Mutating a nanobody against a bacterial Sel1 repeat protein

The target, a bacterial Sel1 repeat family protein: MSGRGALVTNRFGWRWLLAAMMVLLSCPFSSAFADPSSRHQLQALAGQGDANAQWMLGQALLTGSLGETDEAEAVRWLQLAADQGHVLAQRDMGMLYEQGQGVTQDVLEAFFWYSLASRQDSSRARLRRDALAAMLTVEQHEAIAARLKGWRPRK

The starting nanobody: QVQLQESGGGLVAAGGSLRLSCAASGNISGSAIMGWYRQAPGKERELVASITDSGETYYADSVKGRFTISRDNAKNTVYLAMASLKPEDTAVYYCAALFFYDDDDEDQPLYIEFYWGQGTQVTVSS

A model of the two together, with the target as the first chain:
């Protein structure tokens, strides 16, 4: 159980409101993801190509819920899930490129991944897509539009 | 087809103000980012200001603090309030709209379409 139940961060001096949903106080979701056996099982499913397992493993590597963080490895797993059309992984790839977390910051790549994620999910992806689109040049919009038109999920 | 119609341009003295309007009409579907670009003689068209349908705004550095973009989603209209105008603001101002079209068919690609108005001249005399 993490010790900081309330966390606030901000953009111009604001703090996060951790309204988590309360990510539950707990109950027990004990430290099951810190269990080495659970990590190995998740890694095996991800290695077999299961997109949801790839997304879960990438998330765990970002948060440290399996013991350690490794942002570069998280990007690799999230990319595999995103390439398969996993919507939450696509949103996460957008956030990672927008922030430069685990990858070099790249607003165009962020816009691309947020645009894919916005088809099926998440008002958050749509809001970030629109914010990035408002800053791009016409040439940049055209390049990303062409890339989106040709994109297909991998099997 | 979406059509964009600008109005409100004209001649104004330096330090003056103008308000541009752009109304969108036609087959409007999907969400839109609307904004203003400008093109001075001999220069490339540049972004001036843009606004998302949720109201988030962006401005070119050259106009921050002097120009304000706003929109009325019920009228599909975007506005550019220009204050403290300078001779270097002289240009043709174009309204632009970027539409995202979501297709329910998962095999179809996401479409992005751009529309431009015909432009309105703003001339700032010194």
């Amino acid at each position: 159980m993490s010790g900081r139940g309330a966390l606030v961060t901000n953009r111009f001096g604001w703090r996060w409101l951790l309204a988590a949903m309360m990510v539950l106080l707990s109950c027990p979701f004990s430290s099951a993801f810190a269990d080495p056996s659970s990590r190995h099982q998740l890694q095996a499913l991800a290695g077999q190509g299961d997109a949801n397992a790839q997304w879960m493993l990438g998330q765990a590597l970002l948060t440290g819920s399996l013991g350690e963080t490794d942002e570069a490895e998280a990007v690799r797993w999230l990319q595999l899930a995103a390439d398969q059309g996993h919507v939450l992984a696509q949103r996460d790839m957008g956030m990672l490129y927008e922030q430069g977390q685990g990858v070099t910051q790249d607003v165009l790549e962020a816009f691309f991944w947020y645009s894919l994620a916005s088809r099926q999910d998440s008002s958050r992806a749509r809001l970030r897509r629109d914010a990035l689109a408002a800053m791009l040049t016409v040439e940049q919009h055209e390049a990303i539009a062409a890339r989106l038109k040709g994109w297909r999920p991998r099997k | 087809q979406v059509q964009l119609q600008e109005s409100g341009g004209g001649l104004v003295a330096a330090g003056g103000s103008l308000r541009l309007s752009c109304a969108a009409s036609g087959n409007i579907s999907g969400s839109a980012i609307m904004g203003w670009y400008r093109q001075a003689p001999g220069k490339e068209r540049e972004l001036v200001a843009s606004i998302t349908d949720s109201g988030e705004t962006y401005y070119a550095d050259s106009v921050k603090g002097r120009f304000t973009i706003s929109r009325d989603n019920a009228k599909n209209t975007v506005y550019l309030a220009m204050a403290s105008l300078k001779p270097e603001d002289t240009a043709v101002y174009y309204c632009a709209a970027l539409f995202f079209y979501d297709d329910d068919d998962e095999d179809q690609p996401l479409y992005i379409e751009f529309y431009w108005g015909q432009g309105t001249q703003v001339t700032v005399s010194s």

The site is mostly helical, spanning target residues F111 to K149 and the loop bearing W151, R152 and P153. Numbering is sequential along each chain, with no antibody scheme. All structures and outcomes here are computed predictions, untested by experiment.

We begin with Y58L in CDR2. The starting nanobody has no reliable placement on the target, so Y58 has no assignable partner. Predicted binding is weaker, and the mutant is also unplaced, leaving no contacts to explain why.

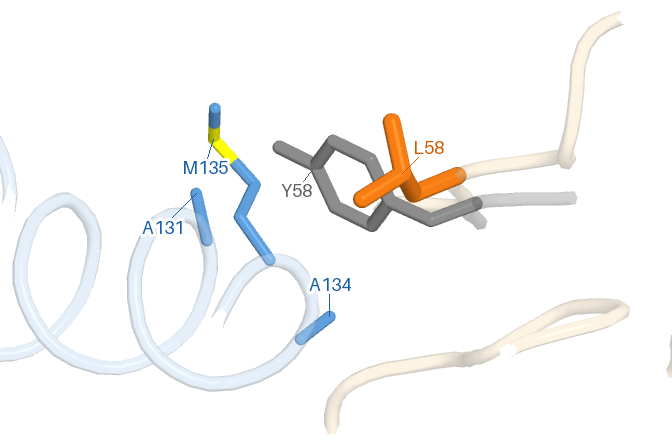
Y58L near target A131, A134 and M135, with the old side chain gray, the new one orange and target residues blue. Dashes in these pictures mark polar contacts in a single prediction; only those that persist from model to model count as bonds in the text.

Back on the starting design, I33R+E106Q changes CDR1 and CDR3 residues whose partners are equally uncertain. Predicted affinity falls. The pair makes the nanobody more positive, but its position remains too doubtful to interpret.

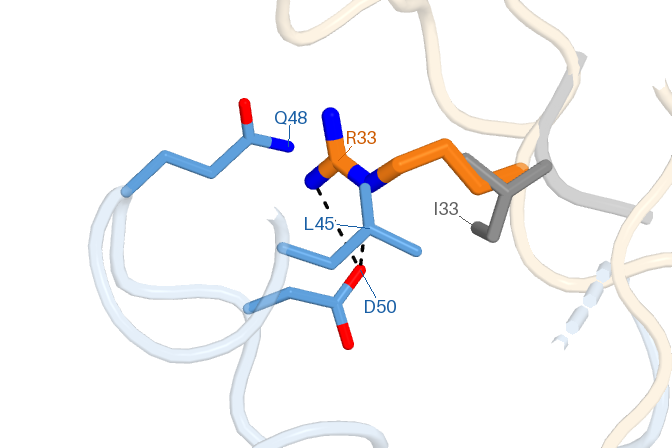
I33R near target L45, Q48 and D50, with the old binder overlaid on the new pose.

S31A+F100L removes a hydroxyl from CDR1 and a ring from CDR3, again with no known contacts. Predicted binding is reduced. No dependable pose emerges, and we keep the starting sequence.

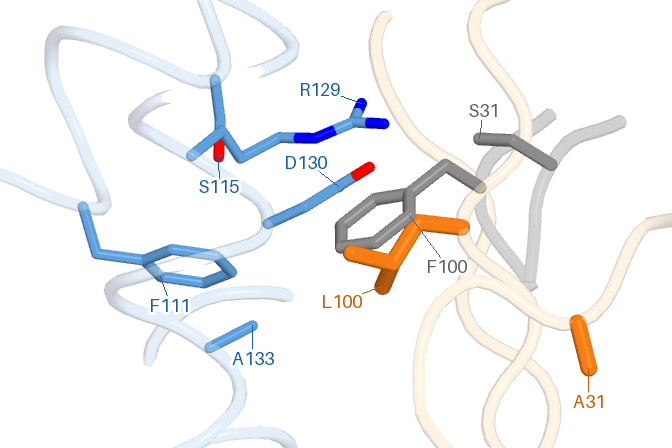
S31A+F100L near target F111, R129 and D130.

Next, Q108Y replaces a CDR3 glutamine that has no defined partner. Predicted affinity rises sharply. The nanobody now settles, with Y108 lying against target R119, W151 and P153 and hydrogen bonding to R119. A tyrosine ring suits the flat faces of arginine, tryptophan and proline, so it probably anchors the loop. This becomes the best design so far.

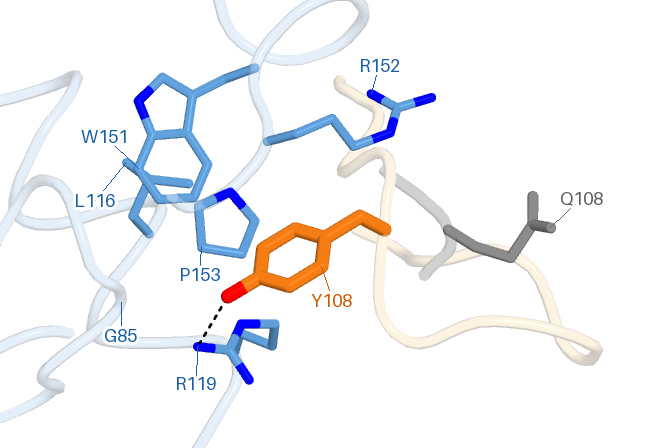
Q108Y near target R119, W151 and P153.

In I33F+E106D, the isoleucine starts against target D130, A133 and A134, while the glutamate has no lasting contact. Predicted binding is stronger, and both mutations are carried forward. F33 covers the two alanines, whose small side chains plausibly leave room for a ring. Binder E56 gains a salt bridge to target R128 and binder L98 meets target H141, though binder Y58 and L110 leave target A134 and L116, respectively. The step does not separate the two mutations' contributions.

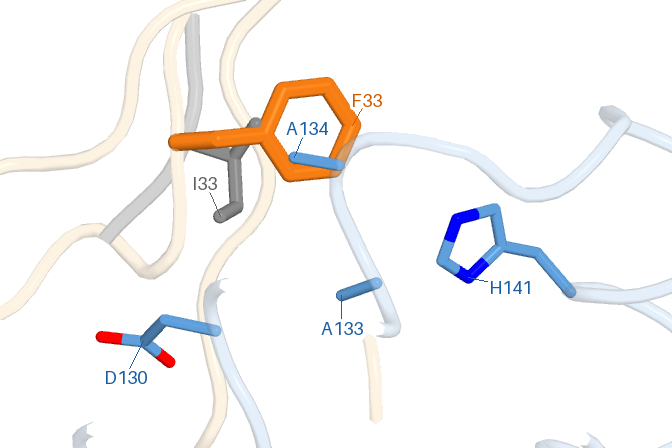
I33F near target D130, A133 and A134.

A32T+F100W enlarges two residues: A32 rests on target D130, and F100 on target F111 and R129. Predicted binding is much weaker, and the nanobody loses its defined placement. Crowding at either position is a possible cause.

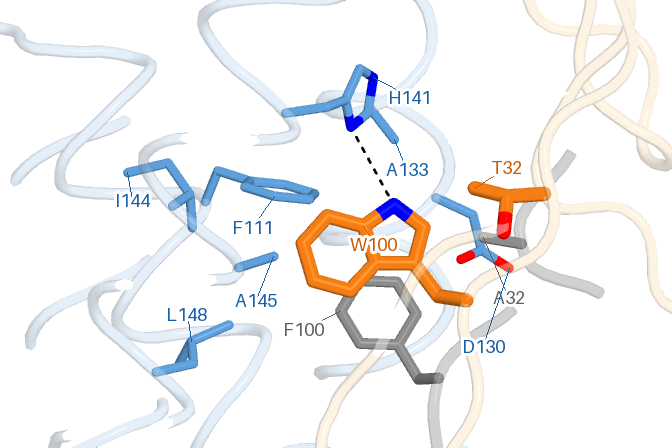
A32T+F100W near target F111, D130 and H141.

P109R+L110V alters a proline touching target K149 and R152 and a leucine touching target S115, R119 and L148. Predicted binding is essentially unchanged, so neither is kept. R109 hydrogen bonds to the K149 backbone but sits near the positive R152, V110 trades S115 for target L116, and binder Y108 loses its hydrogen bond. Gains and losses may cancel.

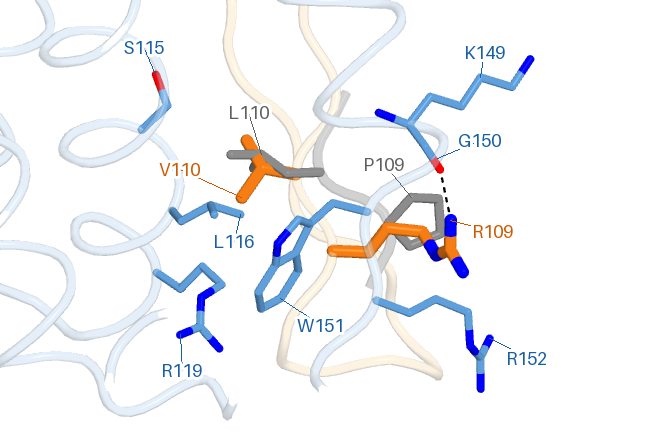
P109R+L110V near target L116, R119, K149 and R152.

A32N+F33I changes the alanine on target D130 and restores isoleucine in place of the ring on target A133 and A134. Predicted affinity falls. N32 finds no steady partner and I33 touches D130 and A134. Binder S31 gains a hydrogen bond to target R129, but binder E56 loses its salt bridge and binder D53 approaches the similarly negative D130. Lost packing and repulsion could both contribute.

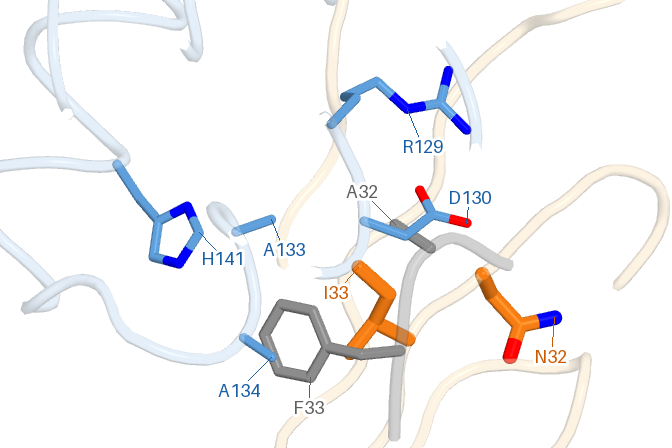
A32N+F33I near target R129, D130 and A134.

With S31T+Y108R, we replace a serine that grazes target D130 and the tyrosine set against target R119, W151, R152 and P153. Predicted binding is greatly reduced. T31 makes no stable contact, R108 manages only a backbone hydrogen bond with R119, and binder P109 and Y111 lose their hold on target R152 and K149. Probably a cation is a poor substitute for a ring between two arginines, although the change at 31 may contribute.

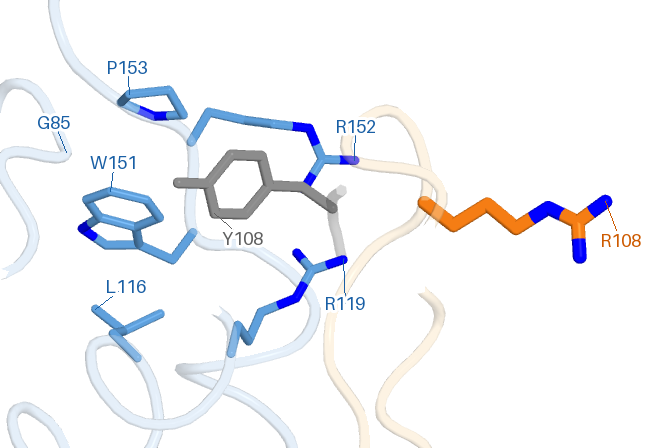
Y108R near target R119, W151, R152 and P153.

F33Y+T52V adds a hydroxyl to the ring over target A133 and A134 and removes one from the threonine against target D130. The result is a large fall in predicted affinity. Both residues keep their partners, and Y33 even hydrogen bonds to target H141, but the binder's E56 salt bridge disappears. These contacts do not account well for so large a loss.

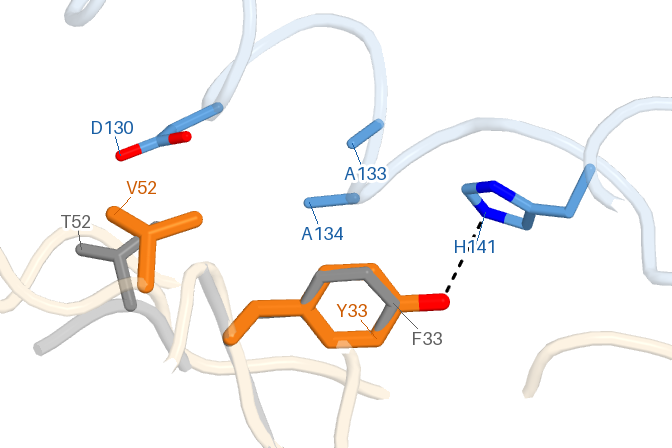
F33Y+T52V near target D130, A133, A134 and H141, with the old binder overlaid on the new pose.

F33W+D102N enlarges that same ring and neutralizes a CDR3 aspartate that only brushes target R119. Predicted binding is far weaker, with no trustworthy pose left. Tryptophan may be too bulky over the target's alanines, but the lost charge cannot be excluded.

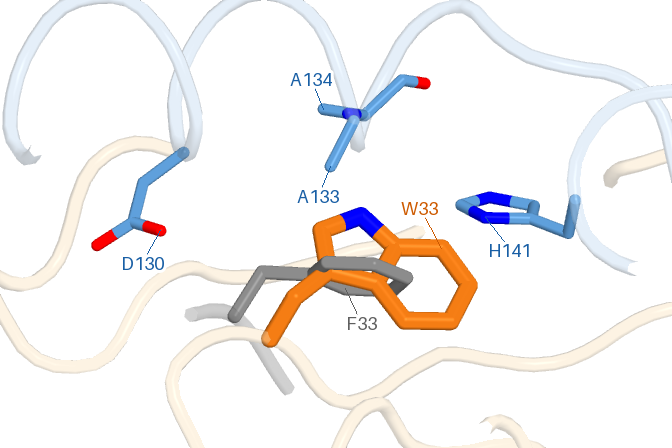
F33W near target A133, A134 and H141.

Y58R replaces the CDR2 tyrosine leaning on target M135. Predicted affinity drops. R58 reaches target A134 and M135, but its binder neighbours suffer: F33 leaves A134, L47 leaves M135, and S50 loses its hydrogen bond to the A134 backbone. Arginine seems to disturb the fit around this nonpolar patch.

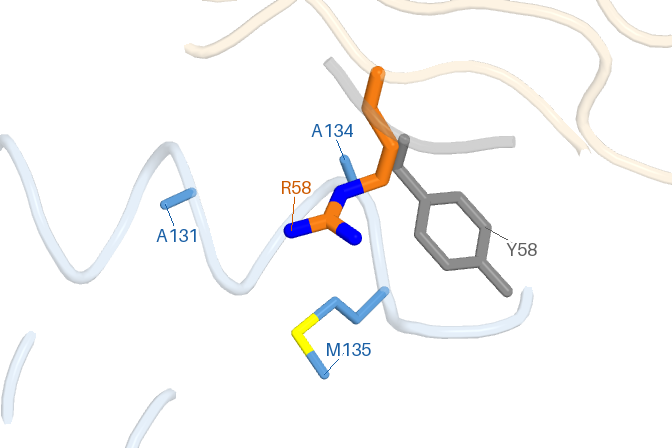
Y58R near target A131, A134 and M135.

F33L+S50I changes both the ring on target A133 and A134 and the serine bonded to the A134 backbone. Predicted binding is heavily reduced. The nanobody shifts, putting L33 on target D130 and I50 on A133, while binder L47 and Y58 leave target M135 and the salt bridge breaks. An isoleucine side chain cannot hydrogen bond, which may help explain the movement.

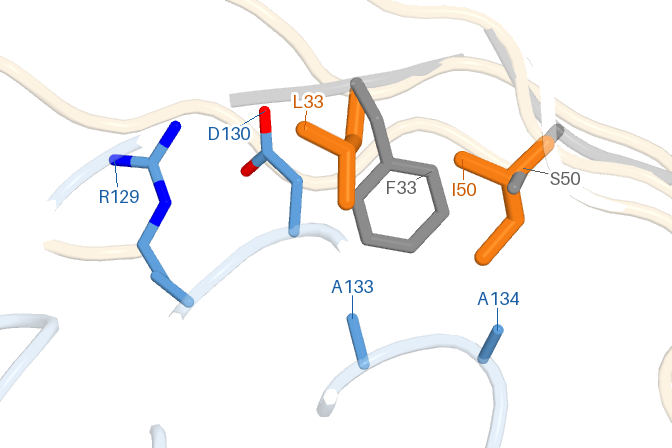
F33L+S50I near target D130, A133 and A134, with the old binder overlaid on the new pose.

In T52Q+Y58R, the outgoing residues touch target D130 and M135, respectively. Predicted affinity falls steeply. Both contacts survive, but the losses seen with Y58R alone recur, and R58 now lies near the positive target R128. Since the pair fares worse than Y58R, the longer glutamine probably adds a penalty.

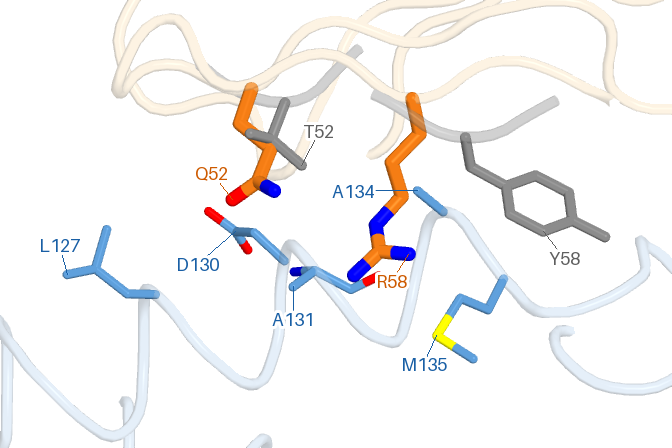
T52Q+Y58R near target D130, A134 and M135.

E56F replaces the CDR2 glutamate paired with target R128. Predicted affinity holds about level, and E56 stays. F56 lies on target A131, A134 and M135, so nonpolar contact may compensate for the salt bridge, or the bridge may be worth little.

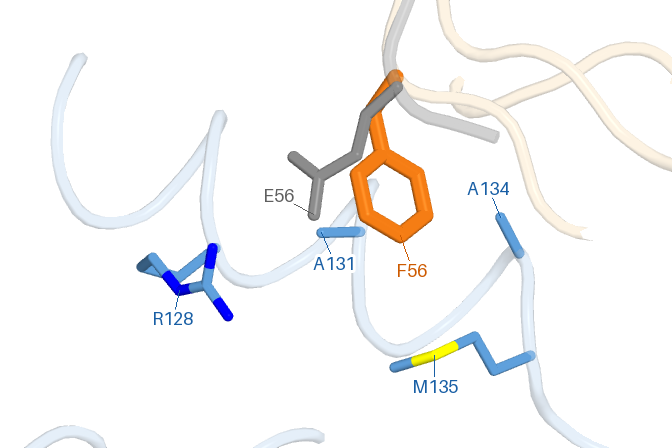
E56F near target R128, A131, A134 and M135.

L110I+E113K reshapes the leucine on target S115, R119 and L148 and reverses the charge of a CDR3 residue with no regular partner. Predicted binding is improved, making this the best design so far. I110 contacts target L116, R119 and L148, while K113 remains free of the target. Isoleucine may fit more snugly, but valine reached the same residues alongside P109R without benefit, and K113 could act indirectly.

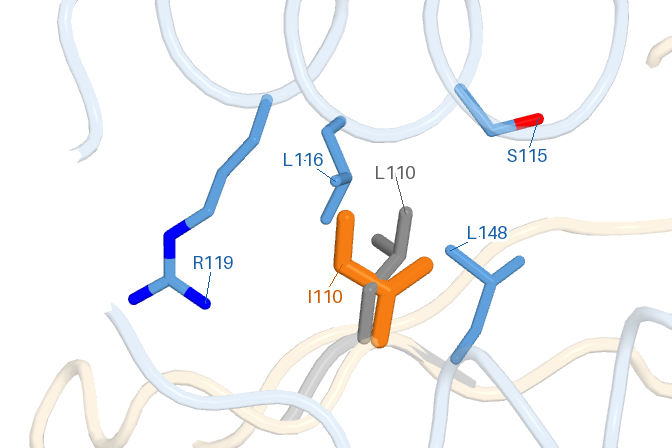
L110I near target S115, L116, R119 and L148.

On that background, P109G removes the proline ring beside target K149 and R152. There is no appreciable change in predicted binding, and proline is retained. G109 makes no persistent contact, suggesting that the proline's contacts contribute little.

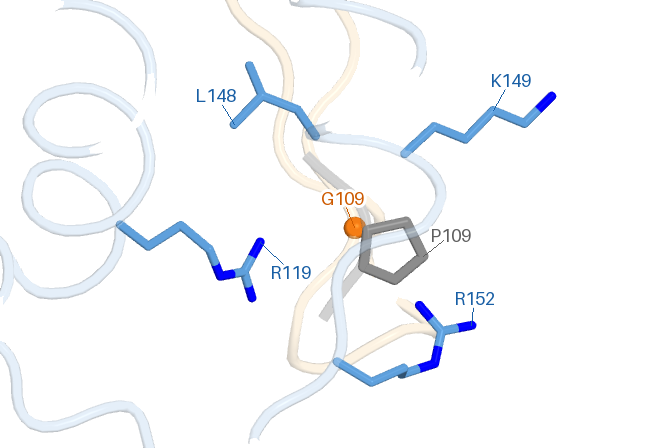
P109G near target K149 and R152.

The best design overall carries I33F+E106D+Q108Y+L110I+E113K. Its predicted binding is far stronger than the starting design's, although the modelled interface is only moderately certain.

Its sequence: QVQLQESGGGLVAAGGSLRLSCAASGNISGSAFMGWYRQAPGKERELVASITDSGETYYADSVKGRFTISRDNAKNTVYLAMASLKPEDTAVYYCAALFFYDDDDDDYPIYIKFYWGQGTQVTVSS

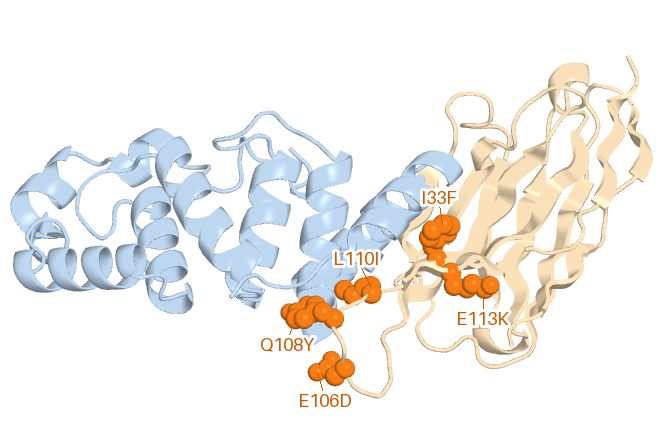
The final complex, with the target pale blue, the binder pale orange and side chains that differ from the start as orange spheres.

The predictions favor, above all, a tyrosine at binder position 108 against target R119, W151 and P153. Around it they favor a hydrophobic CDR3 face: I110 on target L116, R119 and L148, F100 and I112 on target F111, and L98 and F114 on target H141. Framework Y37 and W116 cover target V138.

Along the target helix from D130 to M135, the favored binder residues are a small A32, a plain aromatic F33, a hydrogen-bonding S50, a compact T52 and an aromatic Y58, though most of this evidence comes from paired mutations. Binder positions 56 and 109 tolerate change. The predictions argue against arginine at 58 or 108, and against combinations that add bulk at 32, 50, 52 or 100 or replace the phenylalanine at 33.